Nanobody variants against D-allulose-6-phosphate 3-epimerase

The target is D-allulose-6-phosphate 3-epimerase, an enzyme that interconverts sugar phosphates. The site spans helices, strands and loops, and mixes hydrophobic, polar and charged side chains.

Target sequence: MNAQFSPSLMCMDLTRFREQIEAMNNTAAFYHVDIMDGSYVKNITLSPFFIENLRKITDVPIDVHLMVNHPEDIIPMCIEAGADIISFHPETANNKIFRLLTQIKEAGRRCGVVLNPATPAESIREYAHLLDKVTVMSVDPGFAGQKFIPETLNKIRQLIAMREAHGYHYLTEIDGSCNARTFKQIAASGVDVFIVGTSGLFNLDDDVAQAWQKMESIFAEETAAA

Starting nanobody: EVQLVESGGGVVQPGGSLRLSCAASGFDVSISELYWYRQAAGIERELIASILQAVPPKYVDSVKGRFTISRDNSENTMYLQMNSLRAEDTGLYYCAKKGHVVPFPDGITLGDGDVWGQGTLVTVSS

This is the structural model for those sequences.
């Protein structure tokens, strides 16, 4: 399995934005941009304005995670700003999930959903064929540094089995506490994309290029016995 | 639409100089991984120079000290200054942009693959 890493940009040192993005441009699979509205979760982080500025310094695909109660209002702004994938929580769609997925796809962008730890994999059955990515939260949404919920790895396995059984094309992705302590069990689940934040990447070194190399060494060591 | 168009090739005497241009559209050269390749008749394309963000340009040994890769961000153009040209530098010169591609399980990809220009011919002859 070729592990793909997506750094969570809310976890980077924003006073060194350009330097850190330039250092990761050659290695990141995606840049993960968390947008929170203070209502769905009690935090406010990044924005379509952040995406607009990120697009100016990278060609790496931009992956947006909407933690907002009104994704219909934010999706057009993310598209205009240059997002490549837009994912939202299904419970925020307010009876409009097919409409929102269609809107993203008709704009020529990829779409996804984000499943909270307690949300069953089968809840996506009716629209899974439209999805380009399914993200499994291994922590509750809204805050960095939460404890990994290992039960969520079963959901990843279920999503992979569902994809194989029906010929779906979505990537699987995990978000939350992906680090040295969890890399082995997460990799064993077969997930396609690892979102890495503070403990998995940015705190490994003040120099993000060095942090990336350390992360890759740790990942290789933790997964080599498989 | 992402495109690269080379220009500046021609016939030059040994010891002479040429400057190749690679005009880009549909993307920003200042943030891109850009390369020059050359292809002599009957040989596979050879990487000769690269320019990336935040690192010094790199060159293959056969052109080091004679060729200089650069970019002009205001004109969205990459250049290759070729000095002290030799007969063995004759070939078709291509510029290229490295793509950022994420594969999906069904073989469909996100992002654009590598982009190549059509090439510009350099002939070094007396």
């Amino acid at each position: 399995m070729n592990a793909q890493f997506s750094p969570s940009l809310m976890c980077m040192d924003l006073t060194r934005f350009r330097e850190q993005i330039e250092a990761m441009n050659n290695t990141a699979a995606f840049y993960h941009v968390d947008i929170m509205d203070g209502s769905y979760v009690k935090n406010i982080t990044l924005s379509p304005f952040f995406i607009e500025n990120l697009r100016k310094i990278t060609d790496v695909p931009i992956d947006v995670h909407l933690m907002v109660n009104h994704p219909e209002d934010i999706i057009p702004m993310c598209i205009e700003a240059g997002a490549d994938i837009i994912s939202f929580h299904p419970e925020t769609a307010n009876n409009k999930i097919f409409r929102l997925l269609t809107q993203i796809k008709e704009a020529g962008r990829r779409c996804g959903v984000v499943l909270n730890p307690a949300t069953p994999a089968e809840s996506i059955r009716e629209y899974a064929h439209l999805l380009d990515k399914v993200t499994v939260m291994s922590v509750d949404p809204g805050f960095a540094g939460q404890k990994f919920i290992p039960e969520t790895l079963n959901k990843i396995r279920q999503l992979i089995a569902m994809r194989e059984a029906h010929g779906y094309h979505y990537l699987t992705e995990i978000d939350g506490s992906c680090n040295a302590r969890t890399f082995k069990q997460i990799a064993a689940s077969g997930v396609d994309v690892f979102i890495v934040g503070t403990s998995g990447l940015f705190n490994l070194d003040d120099d993000v290029a060095q942090a990336w190399q350390k992360m890759e060494s740790i990942f290789a060591e933790e997964t080599a016995a498989a | 639409e992402v495109q690269l168009v080379e220009s500046g090739g021609g016939v030059v005497q040994p010891g002479g100089s040429l400057r190749l241009s690679c005009a880009a559209s549909g993307f920003d050269v200042s943030i891109s991984e850009l390369y020059w390749y050359r292809q002599a008749a009957g040989i596979e394309r050879e990487l000769i120079a690269s320019i990336l963000q935040a690192v010094p340009p790199k060159y293959v040994d056969s052109v080091k000290g004679r060729f200089t890769i650069s970019r002009d961000n205001s004109e969205n153009t990459m250049y290759l200054q070729m000095n002290s040209l030799r007969a063995e530098d004759t070939g078709l010169y291509y510029c290229a942009k490295k793509g950022h591609v994420v594969p999906f399980p069904d073989g469909i990809t996100l992002g654009d693959g590598d982009v190549w220009g059509q090439g510009t011919l350099v002939t070094v002859s007396s």

Every structure and outcome here is a computed prediction, with nothing measured in a laboratory. Substitutions are always in the binder, and each variant is built on and compared with the best design so far.

Problem. Binder I31 rests against target I57, T58 and D59, and F104 against target D132 and L171. Binder E33 and A54 graze target N26 and E22, respectively. Is I31H+E33Y+A54N+F104Y beneficial, detrimental or neutral?

Solution. Detrimental, by prediction. The variant cannot be placed reliably, so contacts offer no explanation.

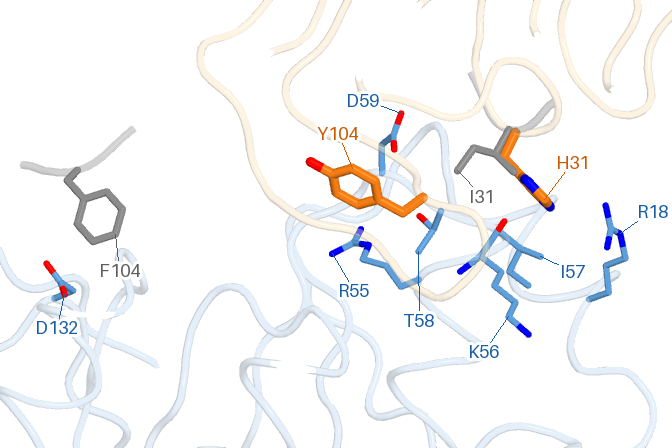
F104Y and I31H are overlaid on the earlier pose near target I57, D59 and D132, with old side chains gray, new ones orange and target residues blue. Throughout, dashed lines are the polar contacts of just the one model drawn; the text counts only contacts that most of the models share.

Problem. Binder E33 and L52 both brush target N26. Is E33P+L52A better, worse or the same for binding?

Solution. Predicted to be worse, with no dependable pose. Proline may distort CDR1, but its effect cannot be separated from the shortening of L52.

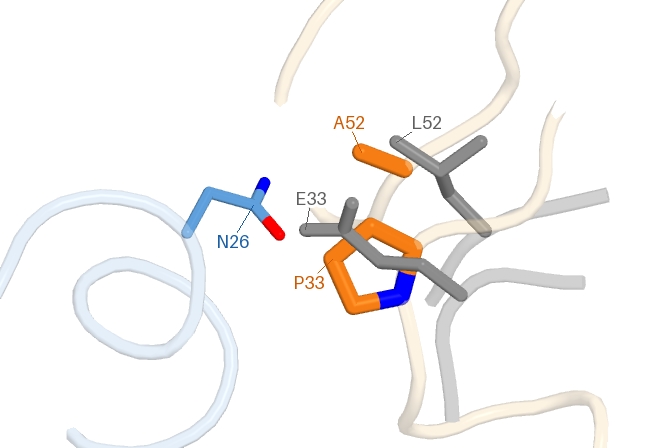
E33P and L52A are shown with target N26.

Problem. Binder K97 forms a salt bridge with target D59, which I31 and H100 also touch, while E33 skims target N26. Might I31V+E33R+K97F+H100A bind more poorly?

Solution. Yes, poorer binding is expected. The geometry is uncertain, but phenylalanine cannot form a salt bridge, a plausible part of the cost.

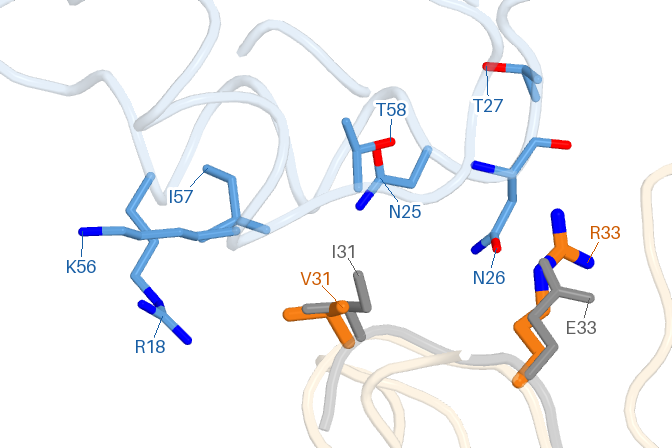
I31V and E33R are overlaid on the earlier pose near target N26, I57 and T58.

Problem. Binder F104, P105 and D106 cover the target patch around H169 and L171, and E33 grazes target N26. Does E33D+F104D+P105E+D106E weaken the interaction?

Solution. Yes, the modelled interaction weakens, and no clear pose emerges. Two rings become carboxylates, which are probably costly to bury beside target L171 and acidic D132.

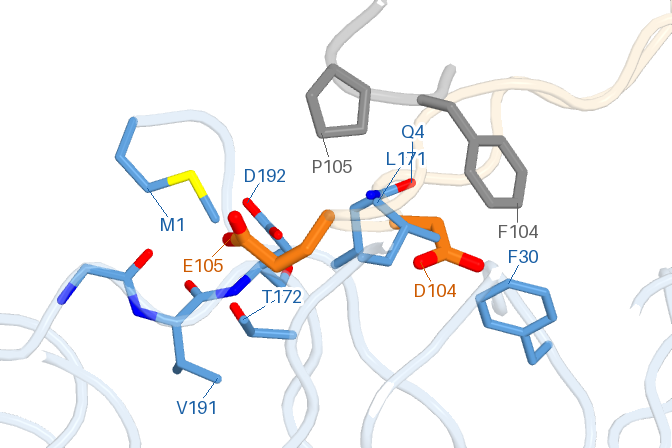
P105E and F104D are overlaid on the earlier pose near target F30, L171 and D192.

Problem. Binder K97 pairs with target D59, and F104 lies against target D132 and L171. Choose a label for K97N+F104V: beneficial, detrimental or neutral?

Solution. Detrimental, as computed. Placement is unreliable, though losing the charge, the aromatic surface or both could account for it.

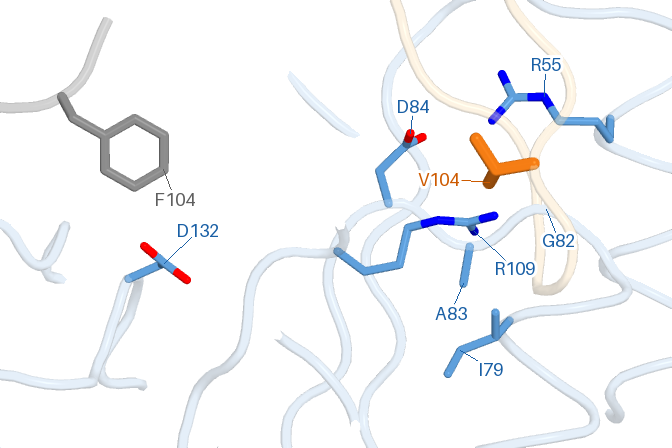
F104V is overlaid on the earlier pose with target D84, R109 and D132.

Problem. Binder F27 has no lasting target contact, whereas P105 nestles among target R163, H169, Y170 and L171. Is F27R+P105S better, worse or the same?

Solution. Worse in the prediction, with an unsettled pose, so the start remains the best design so far. Serine may loosen CDR3, or replacing F27 may disturb CDR1 internally.

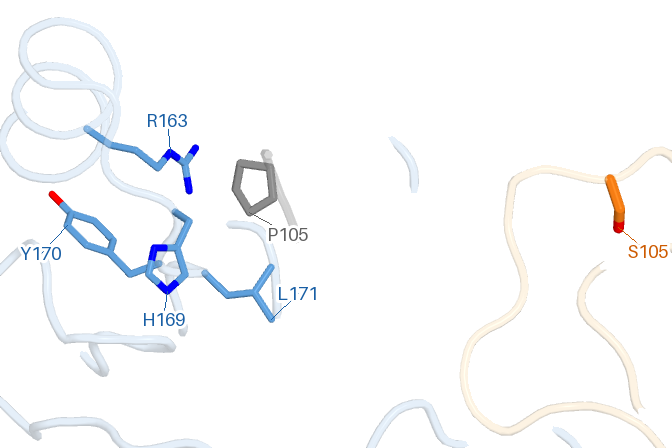
P105S is shown with target R163, H169, Y170 and L171.

Problem. Binder E33 only just reaches target N26, and V102 leans on target F30. Might E33Q+V102I be expected to bind more poorly?

Solution. No; it should bind better, and both substitutions are carried forward. Q33 hydrogen-bonds to target N26, and I102 reaches target A29 as well as F30. Elsewhere, binder H100 gains a hydrogen bond to target D59. An amide can both donate and accept hydrogen bonds, and isoleucine adds nonpolar surface, so either substitution could help.

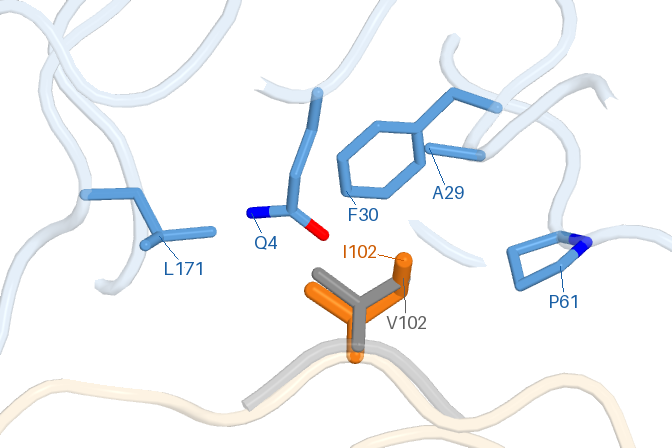
V102I is shown with target A29, F30 and P61.

Problem. Binder I102 contacts target A29 and F30, P103 meets target M1, and F104 meets target R110, D132 and L171. Binder I108 grazes that same arginine. Does I102V+P103Y+F104W+I108S weaken the interaction?

Solution. No, the predicted interaction tightens, making this the best design so far. W104 hydrogen-bonds to target H169 and the backbone of D132, and Y103 makes a backbone hydrogen bond with target Q4. V102 trades target A29 for P61, while S108 brushes target H169. The new hydrogen bonds may outweigh some lost packing at binder P105, though no substitution is tested alone.

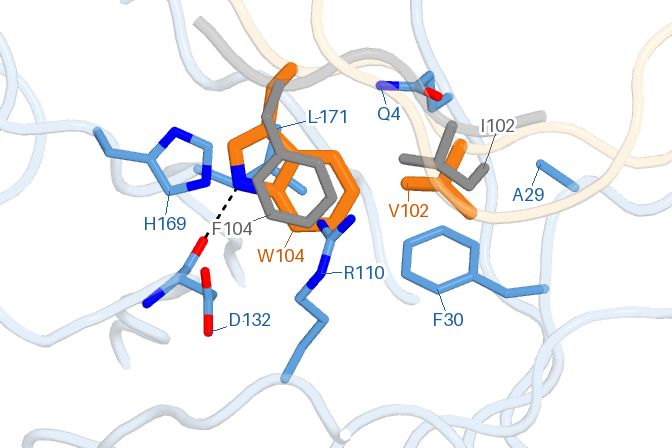
F104W and I102V are shown with target F30, D132, H169 and L171.

Problem. Binder Q33 sits against target N25 and N26, and K98 also meets that N26. Is Q33Y+K98L beneficial, detrimental or neutral?

Solution. Predicted to be detrimental. The pose shifts: Y33 only grazes target E22, L98 scarcely reaches target N26, and binder H100 leaves target D59 and V60. The target's asparagines seem to prefer flexible polar partners.

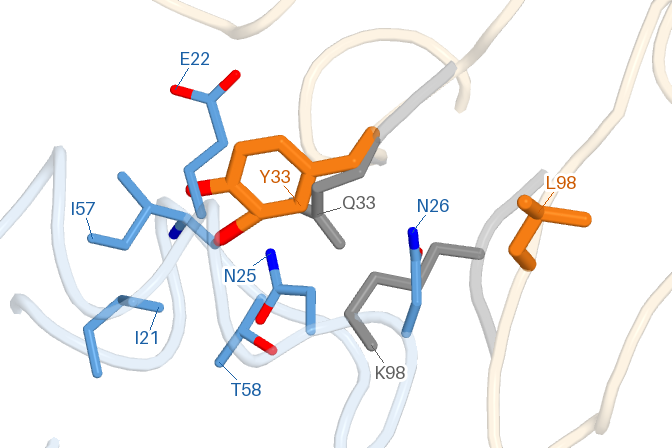
Q33Y and K98L are shown near target E22, N25 and N26, with the old binder overlaid on the new pose.

Problem. Binder V102 touches target F30 and P61, Y103 hydrogen-bonds to target Q4, and W104 to target D132 and H169. Is V102I+Y103V+W104F better, worse or the same?

Solution. Better, by prediction, and it becomes the best design so far. I102 regains target A29, F104 lies against target R110, D132 and L171, and V103 skims L171. Binder P105 recovers target H169 and Y170. A closer fit across the loop apparently compensates for the hydrogen bonds given up.

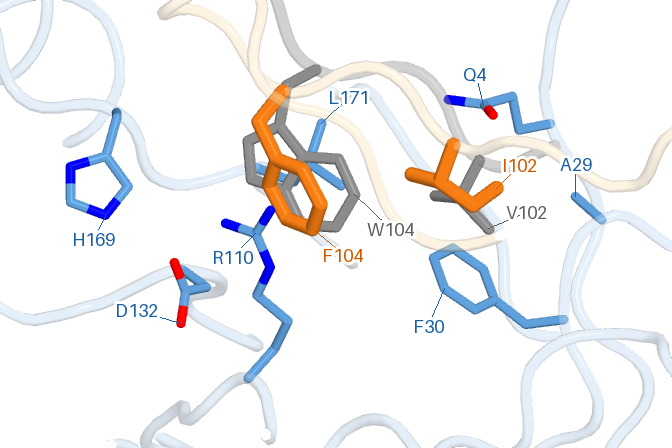
W104F and V102I are shown with target A29, F30, R110, D132 and L171.

Problem. Binder L110 fits among target P61, D84, I85 and R110, and V103 skims target L171. Might V103T+L110W bind more poorly?

Solution. Yes, weaker binding is expected. T103 keeps the light contact, but W110 retains only target R110. Tryptophan is probably too bulky for the space leucine fills.

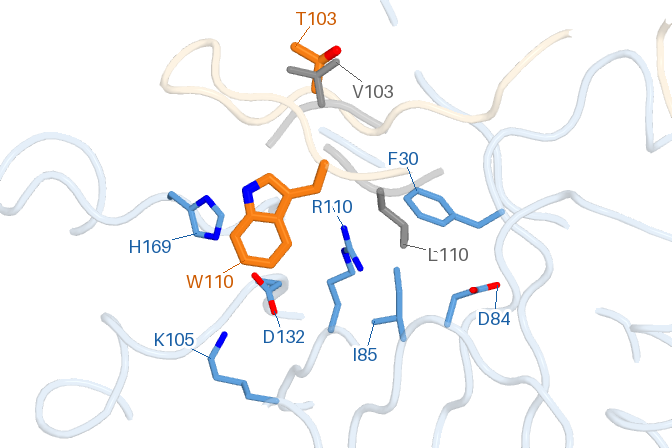
L110W and V103T are shown with target D84, I85 and R110.

Problem. Binder K97 and H100 engage target D59, while F104 and L110 both touch target R110 and nearby nonpolar residues. Does K97N+H100Y+F104V+L110M weaken the interaction?

Solution. Yes, the predicted weakening is large, and the binder has no trustworthy placement. Four interface residues change together, so the missing salt bridge is only one suspect.

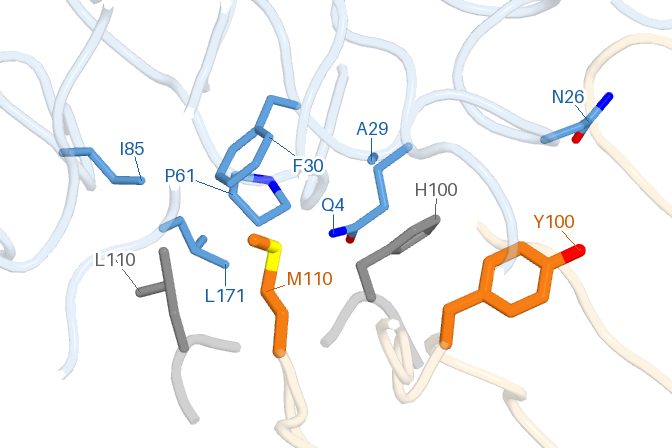
L110M and H100Y are overlaid on the earlier pose near target F30, P61 and I85.

Problem. Binder K97 pairs with target D59, V103 grazes target L171, and F104 meets target R110, D132 and L171. Which label suits K97R+V103S+F104R: beneficial, detrimental or neutral?

Solution. Strongly detrimental, as modelled, with the pose unresolved. Arginine preserves the charge at 97, but at 104 it may be repelled by target R110 and suit L171 poorly.

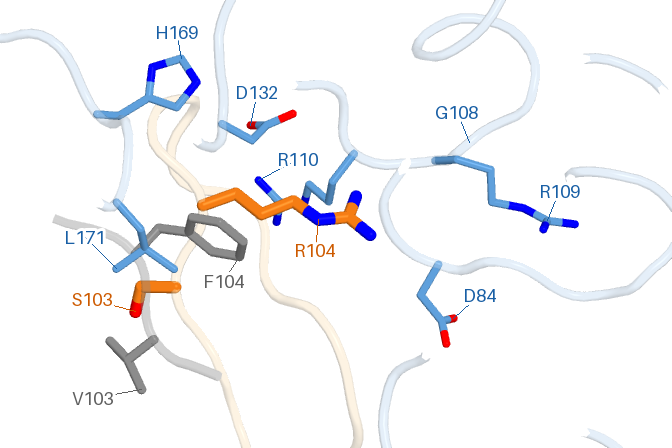
F104R and V103S are overlaid on the earlier pose near target R110, D132 and L171.

Problem. Binder Q33 and S108 now hydrogen-bond to target N26 and R110, respectively, and D106 touches target H169. Is Q33H+D106N+S108W better, worse or the same?

Solution. Predicted to be far worse. No reliable structure shows why, but larger rings could disrupt both hydrogen bonds.

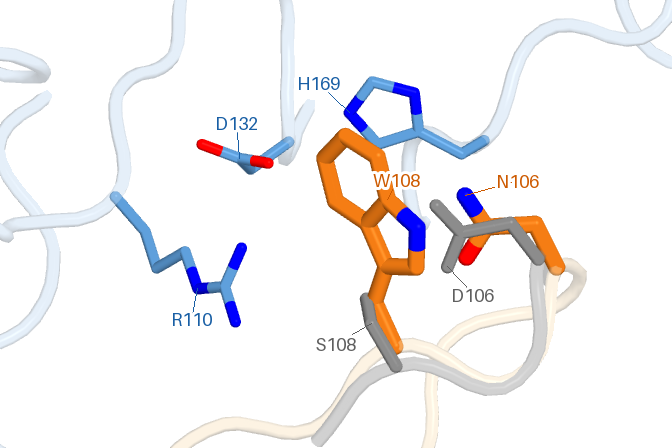
S108W and D106N are shown with target R110, D132 and H169.

Problem. Binder L52 contacts target N26, and A54 contacts target E22 and A23. Binder F104 rests on target L171, which V103 brushes. Might L52V+A54S+V103L+F104W bind more poorly?

Solution. Yes, much poorer binding is expected, although S54 hydrogen-bonds to target E22, and W104 to target D132 and H169. L103 remains peripheral, V52 loses steady contact, and binder Q53 loses contacts with target N25 and N26. Since W104 also appears in an improved variant, the CDR2 losses may matter more.

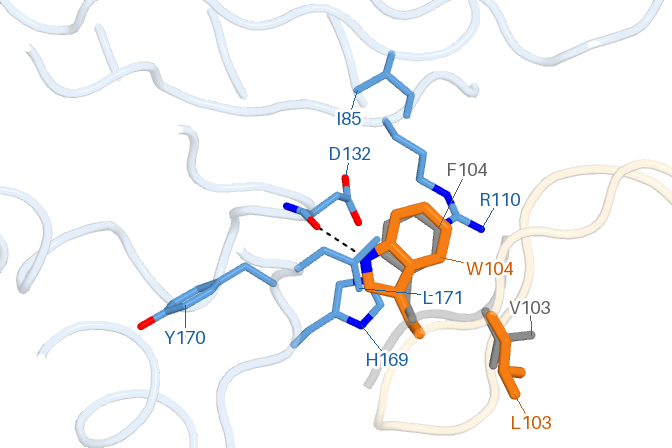
F104W and V103L are shown with target D132, H169, Y170 and L171.

Problem. Binder L52 lies against target N26, and I102 against target A29 and F30. Does L52A+I102V weaken the interaction?

Solution. Yes, the computed interaction weakens greatly. A52 has no steady partner, and V102 keeps only target F30. Valine at 102 is tolerated in an earlier improvement, while every variant shortening L52 fares worse, which implicates position 52 without isolating it.

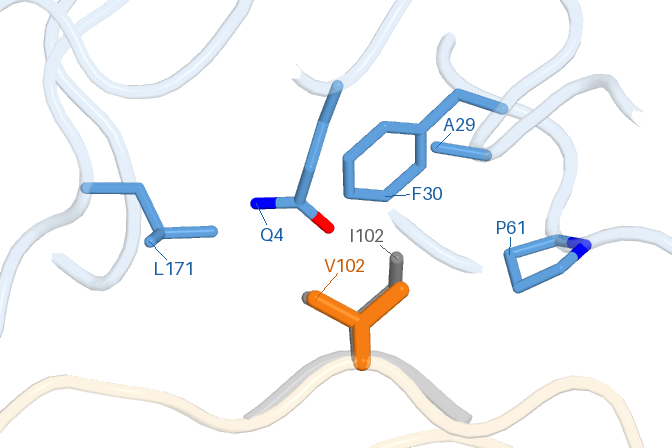
I102V is shown with target A29, F30 and P61.

Problem. Binder A54 sits against target E22 and A23, F104 against target R110, D132 and L171, and S108 hydrogen-bonds to that arginine. Is A54L+F104Y+S108T beneficial, detrimental or neutral?

Solution. Highly detrimental in the prediction, with no credible pose. All three side chains grow, so crowding is a possible cause.

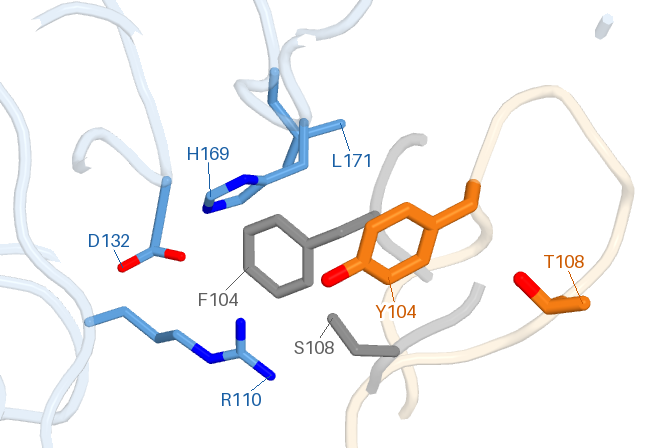
F104Y and S108T are overlaid on the earlier pose near target R110, D132 and L171.

The best design overall is the V102I+Y103V+W104F variant, which differs from the start by E33Q+V102I+P103V+I108S. It is predicted to bind far better than the start, with moderate confidence in its interface.

Final sequence: EVQLVESGGGVVQPGGSLRLSCAASGFDVSISQLYWYRQAAGIERELIASILQAVPPKYVDSVKGRFTISRDNSENTMYLQMNSLRAEDTGLYYCAKKGHVIVFPDGSTLGDGDVWGQGTLVTVSS

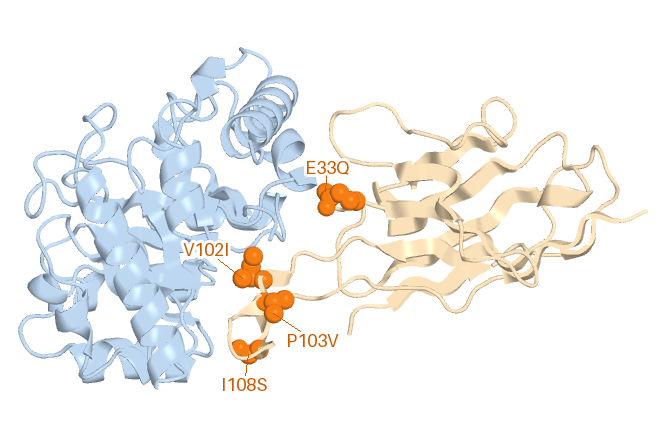
The final complex is shown with the target pale blue, the binder pale orange and side chains that differ from the start as orange spheres.

What does this target want from a binder? The predictions favor a closely fitted hydrophobic CDR3: isoleucine at 102 against target A29 and F30, phenylalanine at 104 and proline at 105 around target L171, and leucine at 110 beside target P61 and I85. Around these they favor polar partners: lysine at 97 for target D59, glutamine at 33 for target N26, and serine at 108 for target R110. Binder I31 and H100 flank the target's D59 loop, while L52, Q53 and small A54 meet the helix bearing target E22 and N26.

Because substitutions come in groups, these preferences are inferences. The predictions argue against shortening L52, removing the charge at 97, putting small or charged residues at 104, or placing tryptophan at 108 or 110. Nor do they reliably reward extra hydrogen bonds when packing is lost elsewhere.